The starting design is a 74-residue minibinder that the prediction cannot place on its target with any confidence. That target is a putative restriction endonuclease domain-containing protein from Nocardiopsaceae, possibly a single domain of it. Nothing here was measured: every structure and outcome is computed.

Target sequence: MSIAEAEAEAETVDTVPSHWEVVLRAWEQLDLPEGWRAEIIEGDIHIVTPPKDEHSEIIDQLQTRLFREKFRDGSRISECTVHQNIDLRIPAHGSLSIPDLVILPGRILDRAPEHSAADALLVVEVTSKSTADRDRRAKLRGYAHAHIPLYLLVDRWDPITGRGEVTLFSSPEDGRYTDITKVPFGKDIHLPEPFDLTLDASGLPA

Starting binder sequence: MSRSPSSLYIDFGGDEVEVVVEAARAPDDDDDVDVAVLRVRLAGGRFFLVLPVPREAFEELFEHLKRKRRERRR

Predicted starting complex, target first:
């Protein structure tokens, strides 16, 4: 077998679409009703109905707190940008997530490669009944695999306490977060570097 | 007219498609939110579509997809 024949065989094998390419193409071709969304969770497409008003209220309150900090004199996050409804792709983990909030270190247009999760500093998810605990757990793995330094989970019905809880996951290593801080709604939670700021969870609806 | 969930059509760019519908209920949830699971098989592999229930949400999605299929055939 010549080198050219070996390279041709390798090139032919490389033209077979991977599972990720198949699922991503299917995701791109879905045409959902207005307000509906789809994510890819560990190789499967999860279709999500539009959010309820309570979910949207929590997002508004969190975003407002982040903007207040962003615009304070001397803020460590003055150059960061806050986004809703952008997709983060983690092909090696078979995941495409659309977090409720994504905080980038700079402009989204400067992110490379396009749709990359690698630059995200913080992702925020607010649970709803329709997104099932299983989906939340798979997203946790995906974000850790992407080495996103901070994941903030606002769980309206924590599976253990049955109450509204805010959990900060940090220090991603080997596809999992190694540091976990959990507080009930109404208590402060501290975001470490690069944010070094305290988020007030008072007033979050249950 | 309501069609069986097993009749769901999804156009994936001309690839061979097998859609197997499996309904499931999320047990013991405070809101009793149901989840239907659809298994789709394509030439390059398979994956699941995880869909919300109740029936009205599933039927809404199903009718939307049927309408889009007819529009593409024009």
């Amino acid at each position: 077998m010549s080198i050219a024949e070996a390279e041709a065989e390798a090139e032919t094998v490389d033209t077979v679409p991977s599972h990720w390419e198949v699922v991503l193409r299917a995701w791109e071709q879905l045409d959902l009703p207005e307000g509906w969304r789809a994510e890819i969770i560990e190789g499967d497409i999860h279709i999500v109905t539009p959010p309820k008003d309570e979910h949207s209220e929590i997002i508004d309150q969190l975003q407002t707190r982040l903007f207040r900090e962003k615009f304070r004199d001397g803020s460590r996050i003055s150059e960061c940008t806050v986004h809703q409804n952008i997709d983060l792709r983690i092909p090696a983990h078979g995941s495409l997530s659309i977090p409720d909030l994504v905080i980038l270190p700079g402009r989204i247009l400067d992110r490379a490669p396009e749709h990359s999760a690698a630059d995200a500093l913080l992702v925020v998810e607010v649970t709803s009944k329709s997104t099932a605990d299983r989906d939340r757990r798979a997203k946790l793995r995906g974000y850790a695999h992407a080495h996103i330094p901070l994941y903030l989970l606002v769980d309206r019905w924590d599976p253990i306490t049955g109450r509204g809880e805010v959990t900060l996951f940090s220090s991603p290593e080997d596809g999992r977060y190694t540091d976990i801080t959990k507080v009930p709604f109404g208590k402060d939670i501290h975001l470490p570097e690069p944010f070094d700021l305290t988020l007030d969870a008072s007033g979050l609806p249950a | 007219m309501s069609r069986s969930p097993s009749s769901l059509y999804i156009d994936f760019g001309g690839d061979e498609v097998e859609v197997v519908v499996e309904a499931a209920r999320a047990p013991d949830d405070d809101d009793d939110v149901d989840v239907a699971v659809l298994r789709v098989r394509l030439a390059g592999g398979r994956f699941f579509l995880v869909l919300p229930v109740p029936r009205e949400a599933f039927e809404e999605l199903f009718e939307h997809l049927k309408r889009k299929r007819r529009e593409r055939r024009r």

Residues belong to the binder unless called the target's.

## Mutant 1

Q: Loop residue Asp30 and helix residue Lys68 have no reliable contacts. Does Asp30→Asn + Lys68→Glu leave predicted binding unchanged?

A: No, it goes down. The binder still finds no definite position, so contacts cannot explain the drop.

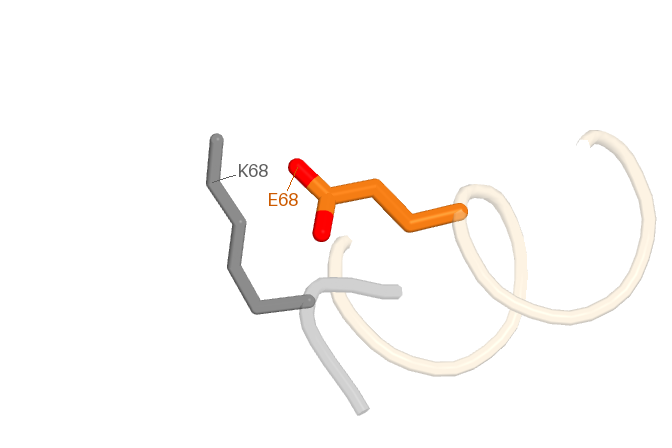
Lys68→Glu, with the old binder laid onto the new pose, the old side chain gray and the new one orange; target residues, blue in these close-ups, are too distant to be drawn. These views use one predicted model apiece and draw its polar contacts as dashes; the discussion ignores those that don't recur across predictions.

## Mutant 2

Q: Ala43, in the fourth strand, has no known partner. Is Ala43→Arg a predicted upgrade or downgrade?

A: A downgrade. Placement remains uncertain, leaving no structural explanation.

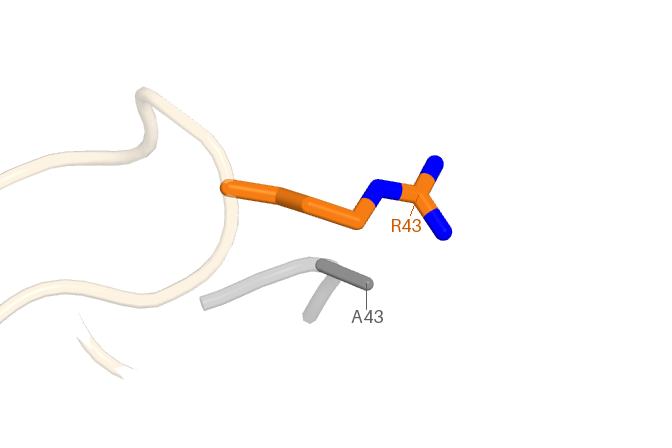
Ala43→Arg, with the old binder laid onto the new pose and no target residue near enough to draw.

## Mutant 3

Q: Neither loop residue Gly13 nor Lys68 has an established contact. How is predicted binding affected by Gly13→Asp + Lys68→Arg?

A: Negatively. Again there is no dependable interface to interpret, and the starting design remains the best so far.

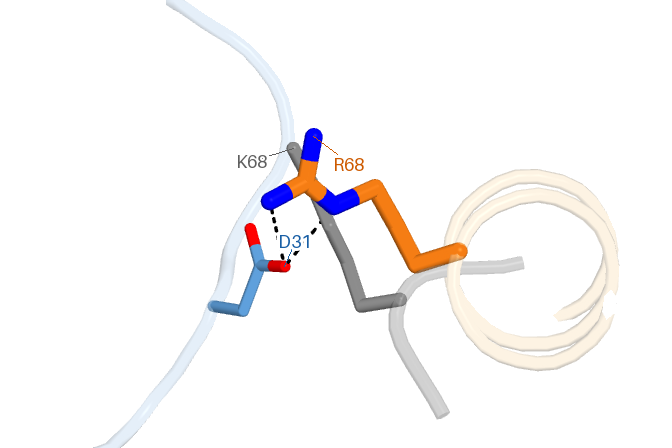
Lys68→Arg near target Asp31.

## Mutant 4

Q: Leu42 and Phe48, in the fourth and fifth strands, lack defined partners. Should I prioritize Leu42→Tyr + Phe48→Asn?

A: Yes, predicted binding rises, and both edits are kept. A definite pose emerges. Tyr42 hydrogen-bonds to target His19 and rests against target Val22. Asn48 hydrogen-bonds to target Asp44 and pairs its backbone with target Ile45. These directional bonds may fix the binder along the target's strand, though neither edit can be credited alone.

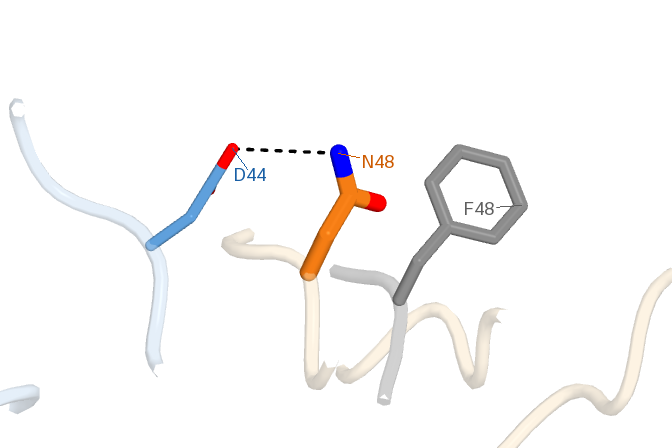
Phe48→Asn beside target Asp44.

## Mutant 5

Q: Phe12, in the first strand, lies against target Ala26. Gly13's backbone bonds to target Arg25 and Gln29, and Tyr42 meets target His19 and Val22. Does Phe12→Leu + Gly13→Val + Tyr42→Asp leave predicted binding unchanged?

A: No, it falls sharply, and the pose becomes uncertain again. Two aromatic rings leave the target's helix, and branched valine may not allow the backbone shape glycine adopts. Any of these could be responsible.

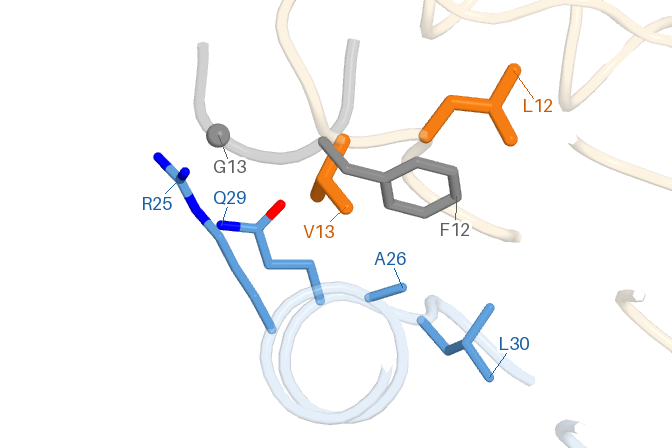
Gly13→Val and Phe12→Leu, laid onto the earlier design's pose, with target Arg25, Ala26, Gln29 and Leu30.

## Mutant 6

Q: Val53, in the fifth strand, touches target Trp36. Is Val53→Met a predicted upgrade or downgrade?

A: A large upgrade, and it is carried forward. Met53 reaches both Trp36 and Ile47 of the target, so its longer, flexible side chain probably fills this nonpolar patch better. Meanwhile, Tyr42 moves from target His19 and Val22 to target Arg25 and Ala26, and Arg46 gains a backbone hydrogen bond to target His19.

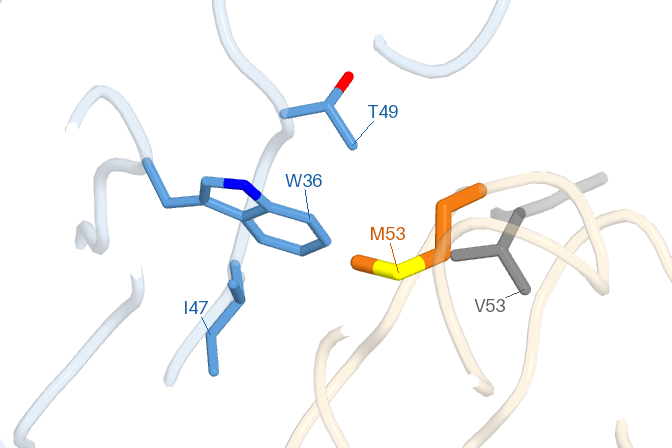
Val53→Met, with the old binder laid onto the new pose, beside target Trp36, Ile47 and Thr49.

## Mutant 7

Q: Asp15, in the second strand, forms a salt bridge with target Arg25. Phe47, in the fifth, nestles among target Val22, Val23, Ala26 and Ile45. How is predicted binding affected by Asp15→Gln + Phe47→Gly?

A: Negatively. Gln15 has no lasting partner, and Gly47 only grazes target Asp44. Losing the charge pair, emptying the hydrophobic site, or both could account for it.

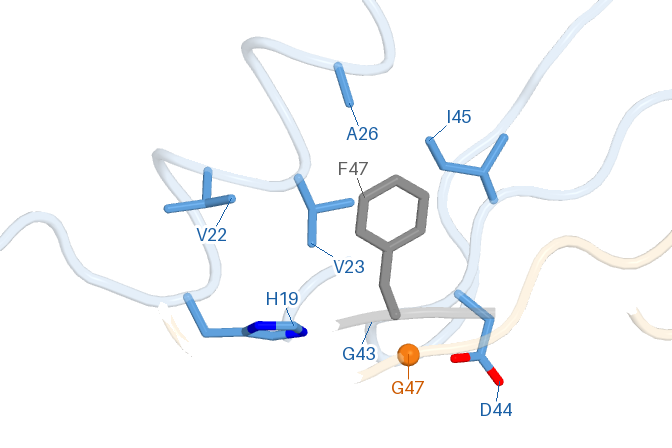
Phe47→Gly with target His19, Val22, Val23, Ala26, Gly43, Asp44 and Ile45.

## Mutant 8

Q: Pro52, in the fifth strand, rests against target Ser130. Should I prioritize Pro52→Asp?

A: No, predicted binding falls. Asp52 keeps the same partner, so the local contact does not explain it. Farther away, Phe12 loses target Leu30 and Tyr42 slides back to target His19 and Val22, although Met53 gains target Thr49.

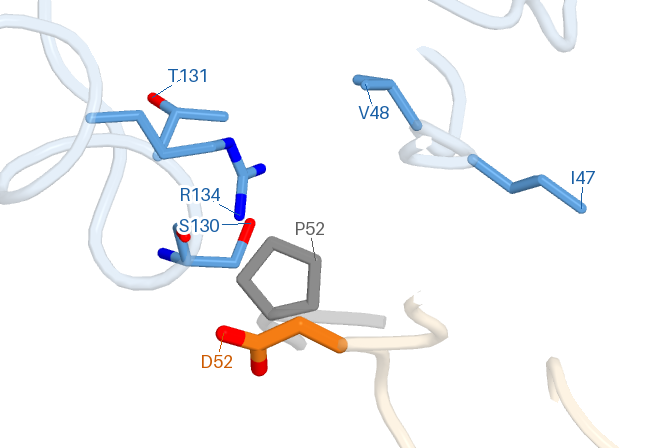
Pro52→Asp with target Ile47, Val48, Ser130, Thr131 and Arg134.

## Mutant 9

Q: Phe12 touches target Ala26 and Leu30, Ala43 skims target Pro17, Val22 and Arg25, and Pro52 meets target Ser130. Does Phe12→Ile + Ala43→Arg + Pro52→Asp leave predicted binding unchanged?

A: No, it goes up, and all three edits join the best design so far. Ile12 keeps the old contacts and adds target Gln29. Arg43 lies against target Arg25 despite their like charges, and Asp52 stays by target Ser130.

Isoleucine suits a strand and may fit the target's helix more snugly. The other two edits each lost alone on earlier designs, which points toward Ile12, but no mutant isolates it.

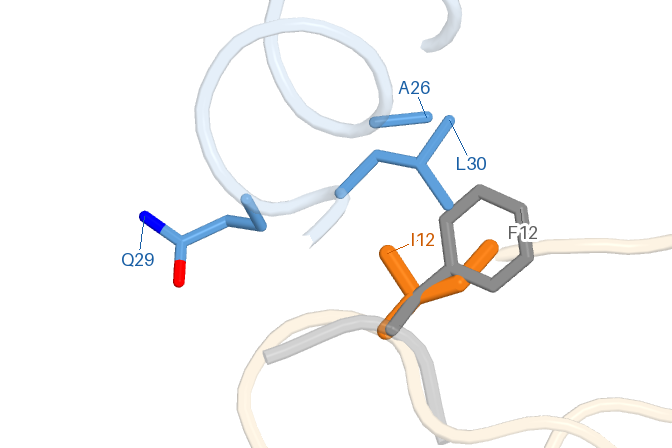
Phe12→Ile against target Ala26, Gln29 and Leu30.

## Mutant 10

Q: Arg43 leans on target Arg25, and Leu49, in the fifth strand, on target Ile45. Is Arg43→Ile + Leu49→Lys a predicted upgrade or downgrade?

A: A large downgrade, with no trustworthy pose left. Lysine puts a charge where two hydrophobic side chains met, a plausible cause, although the edit at 43 may contribute.

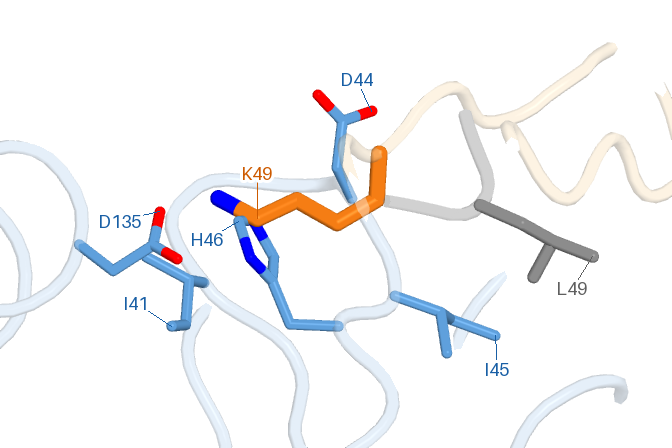
Leu49→Lys, laid onto the earlier design's pose, with target Ile41, Asp44, Ile45, His46 and Asp135.

## Mutant 11

Q: Tyr42 covers target Arg25 and Ala26, while Leu51, in the fifth strand, contacts target Ile47. How is predicted binding affected by Tyr42→Phe + Leu51→Ala?

A: Very negatively. Phe42, lacking the hydroxyl, shifts to target Val22, and Ala51 hardly reaches target Ile47. The displaced ring and the thinner hydrophobic cover are both reasonable suspects.

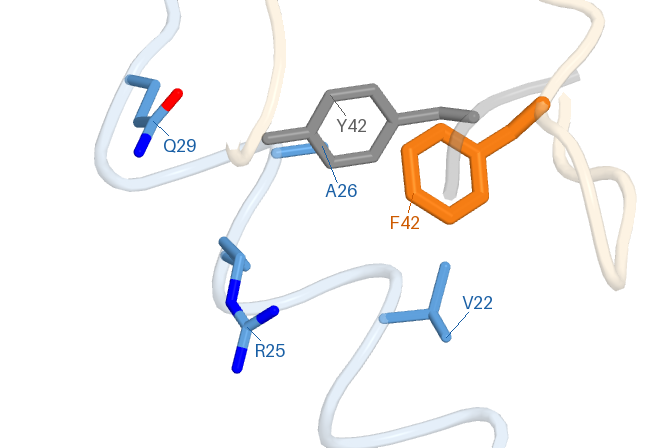
Tyr42→Phe with target Val22, Arg25, Ala26 and Gln29.

## Mutant 12

Q: Asp52 touches target Ser130, and Met53 spans target Trp36, Ile47 and Thr49. Should I prioritize Asp52→Ser + Met53→Gln?

A: No, predicted binding falls steeply. Ser52 only brushes target Ser130 and Arg134. Gln53 hydrogen-bonds to target Thr49 and Ser130 but gives up target Trp36 and Ile47. The new bonds may not repay the lost nonpolar contact, though this pair cannot separate the two edits.

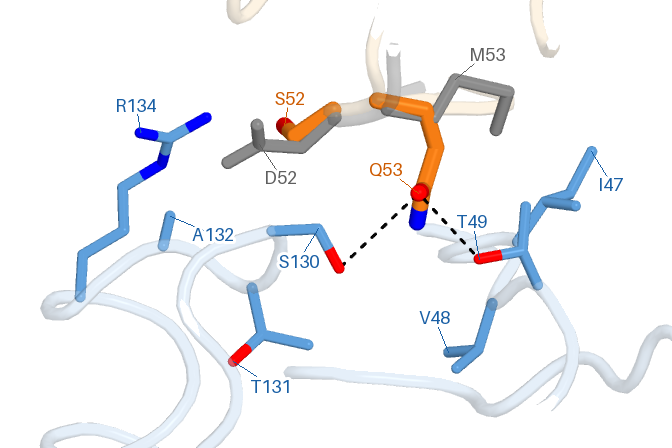
Met53→Gln and Asp52→Ser with target Ile47, Val48, Thr49, Ser130, Thr131, Ala132 and Arg134.

## Mutant 13

Q: Asp52 sits by target Ser130. His64, on the binder's helix, bonds to the backbone of target Asp31 and touches target Leu32 and Pro33. Does Asp52→Gly + His64→Lys leave predicted binding unchanged?

A: No, it drops a long way, and the binder changes position. Gly52 makes a backbone bond with target Ile47, but Lys64 holds nothing consistently. Lysine probably cannot reproduce the ring's fit against the target's loop, and glycine may also loosen the strand.

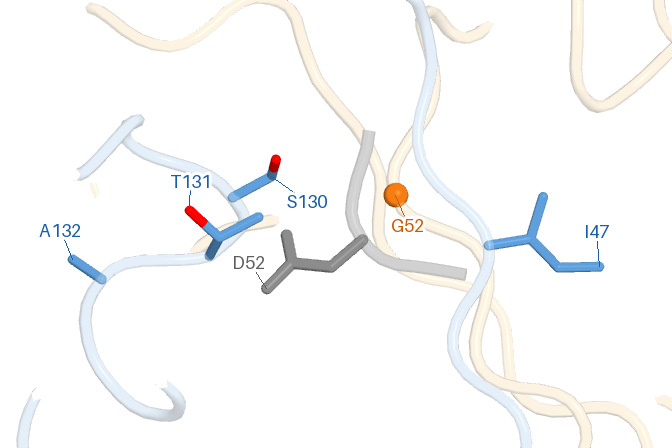
Asp52→Gly with target Ile47, Ser130, Thr131 and Ala132.

## Mutant 14

Q: Arg43 adjoins target Arg25, and Leu51 lies on target Ile47. Is Arg43→Lys + Leu51→Asn a predicted upgrade or downgrade?

A: A large downgrade. Lys43 finds no stable partner. Asn51 still touches target Ile47, but a polar amide is a poor match for it. Both substitutions at 51 fit a need for hydrophobic bulk, though each came with a second edit.

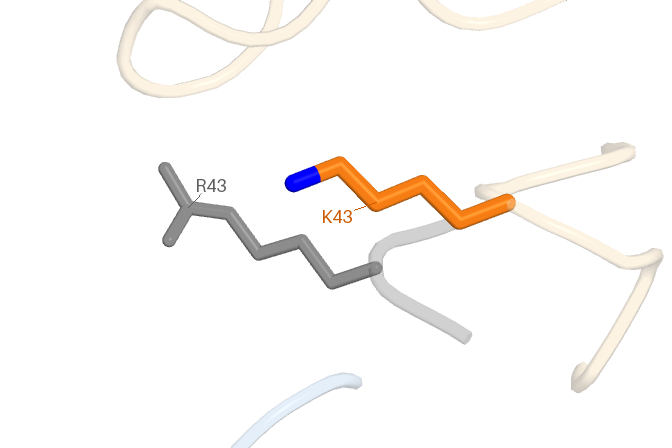
Arg43→Lys, with the old binder laid onto the new pose and no target residue within drawing range.

## Mutant 15

Q: Met53 contacts target Trp36, Ile47 and Thr49. How is predicted binding affected by Met53→Gln alone?

A: Very negatively. Gln53 again trades target Trp36 and Ile47 for hydrogen bonds to target Thr49 and Ser130, and the binder shifts. This edit could therefore account for mutant 12's loss by itself. Valine is shorter than methionine, and glutamine is similar in length but polar, so the site seems to need both reach and hydrophobicity.

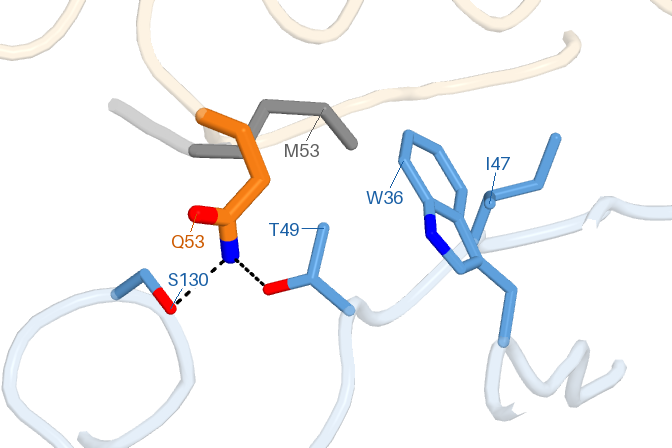
Met53→Gln with target Trp36, Ile47, Thr49 and Ser130.

## Mutant 16

Q: Tyr42 rests on target Arg25 and Ala26. Asn48 bonds to target Asp44 through side chain and backbone, and pairs with target Ile45. Should I prioritize Tyr42→Pro + Asn48→His?

A: No, predicted binding falls heavily. Pro42 loses hold of the target and, lacking a backbone NH, may disrupt its own strand. His48 keeps the backbone bonds but not the side-chain bond to target Asp44. Both edits of mutant 4 are replaced, so their roles remain entangled.

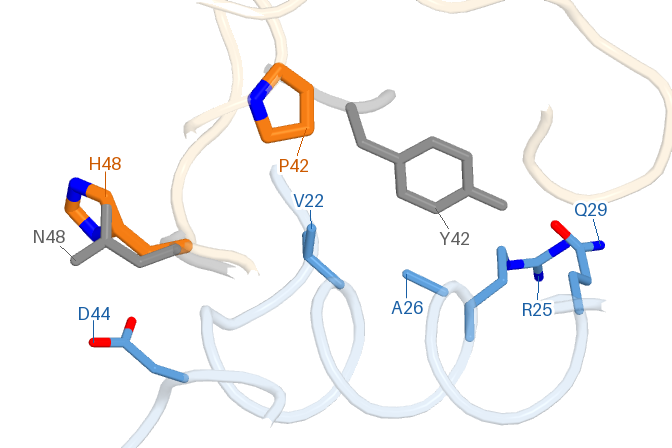
Asn48→His and Tyr42→Pro with target Val22, Arg25, Ala26, Gln29 and Asp44.

## Mutant 17

Q: Asp11, in the first strand, has no regular partner, and helix residue Leu65 just grazes target Asp31. Does Asp11→Asn + Leu65→Tyr leave predicted binding unchanged?

A: No, it goes up, and both edits are kept. Asn11 pairs its backbone with target Asp31, while Tyr65 lies against that residue and hydrogen-bonds to its backbone. His64 now bonds to the same aspartate's side chain. Removing a negative charge probably eases the approach, and tyrosine adds reach and a hydrogen-bond donor, but their shares are unknown.

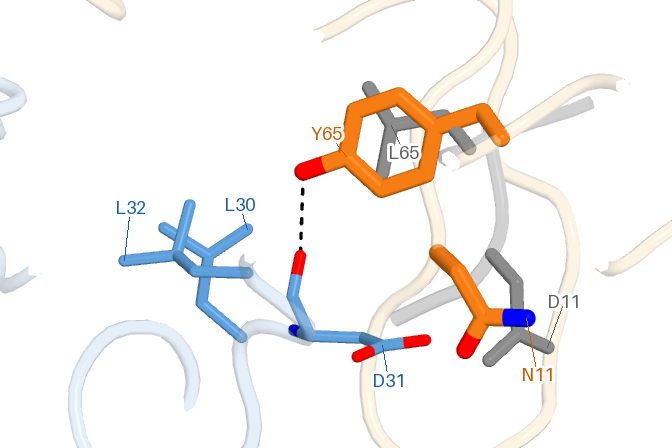
Leu65→Tyr and Asp11→Asn with target Leu30, Asp31 and Leu32.

## The final design

Mutant 17 is the best overall, with a confidently modelled interface and far better predicted binding than the start. It carries Asp11→Asn + Phe12→Ile + Leu42→Tyr + Ala43→Arg + Phe48→Asn + Pro52→Asp + Val53→Met + Leu65→Tyr.

Final binder sequence: MSRSPSSLYINIGGDEVEVVVEAARAPDDDDDVDVAVLRVRYRGGRFNLVLDMPREAFEELFEHYKRKRRERRR

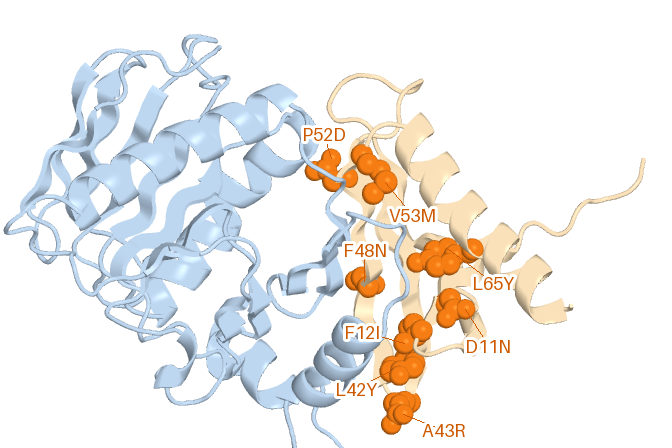
The final complex, with the target pale blue, the binder pale orange and side chains that differ from the start as orange spheres.

## What this target wants

The predictions favor a binder strand paired with the target's strand, through the backbones of Asn48 and Val50 to target Ile45 and Ile47. Asn48 adds a side-chain bond to target Asp44, while Phe47, Leu49 and Leu51 supply hydrophobic bulk. The clearest preference is for a long, nonpolar side chain at 53, where methionine spans target Trp36 and Ile47.

Against the target's helix around Arg25, Ala26 and Gln29, the favored set is a branched hydrophobe at 12, glycine at 13 and tyrosine at 42. At the target's Asp31 loop, it is neutral Asn11, the hydrogen-bonding rings of His64 and Tyr65, and a salt bridge from Lys68. Leu61 covers target Pro33 and Trp36. Arg43 and Asp52 are retained without a demonstrated benefit of their own.

The predictions argue against glutamine at 53, even with its extra hydrogen bonds. Less certainly, since these edits came in combinations, they disfavor small or polar residues at 47, 49 and 51, and replacing Gly13, Tyr42, Asn48 or His64.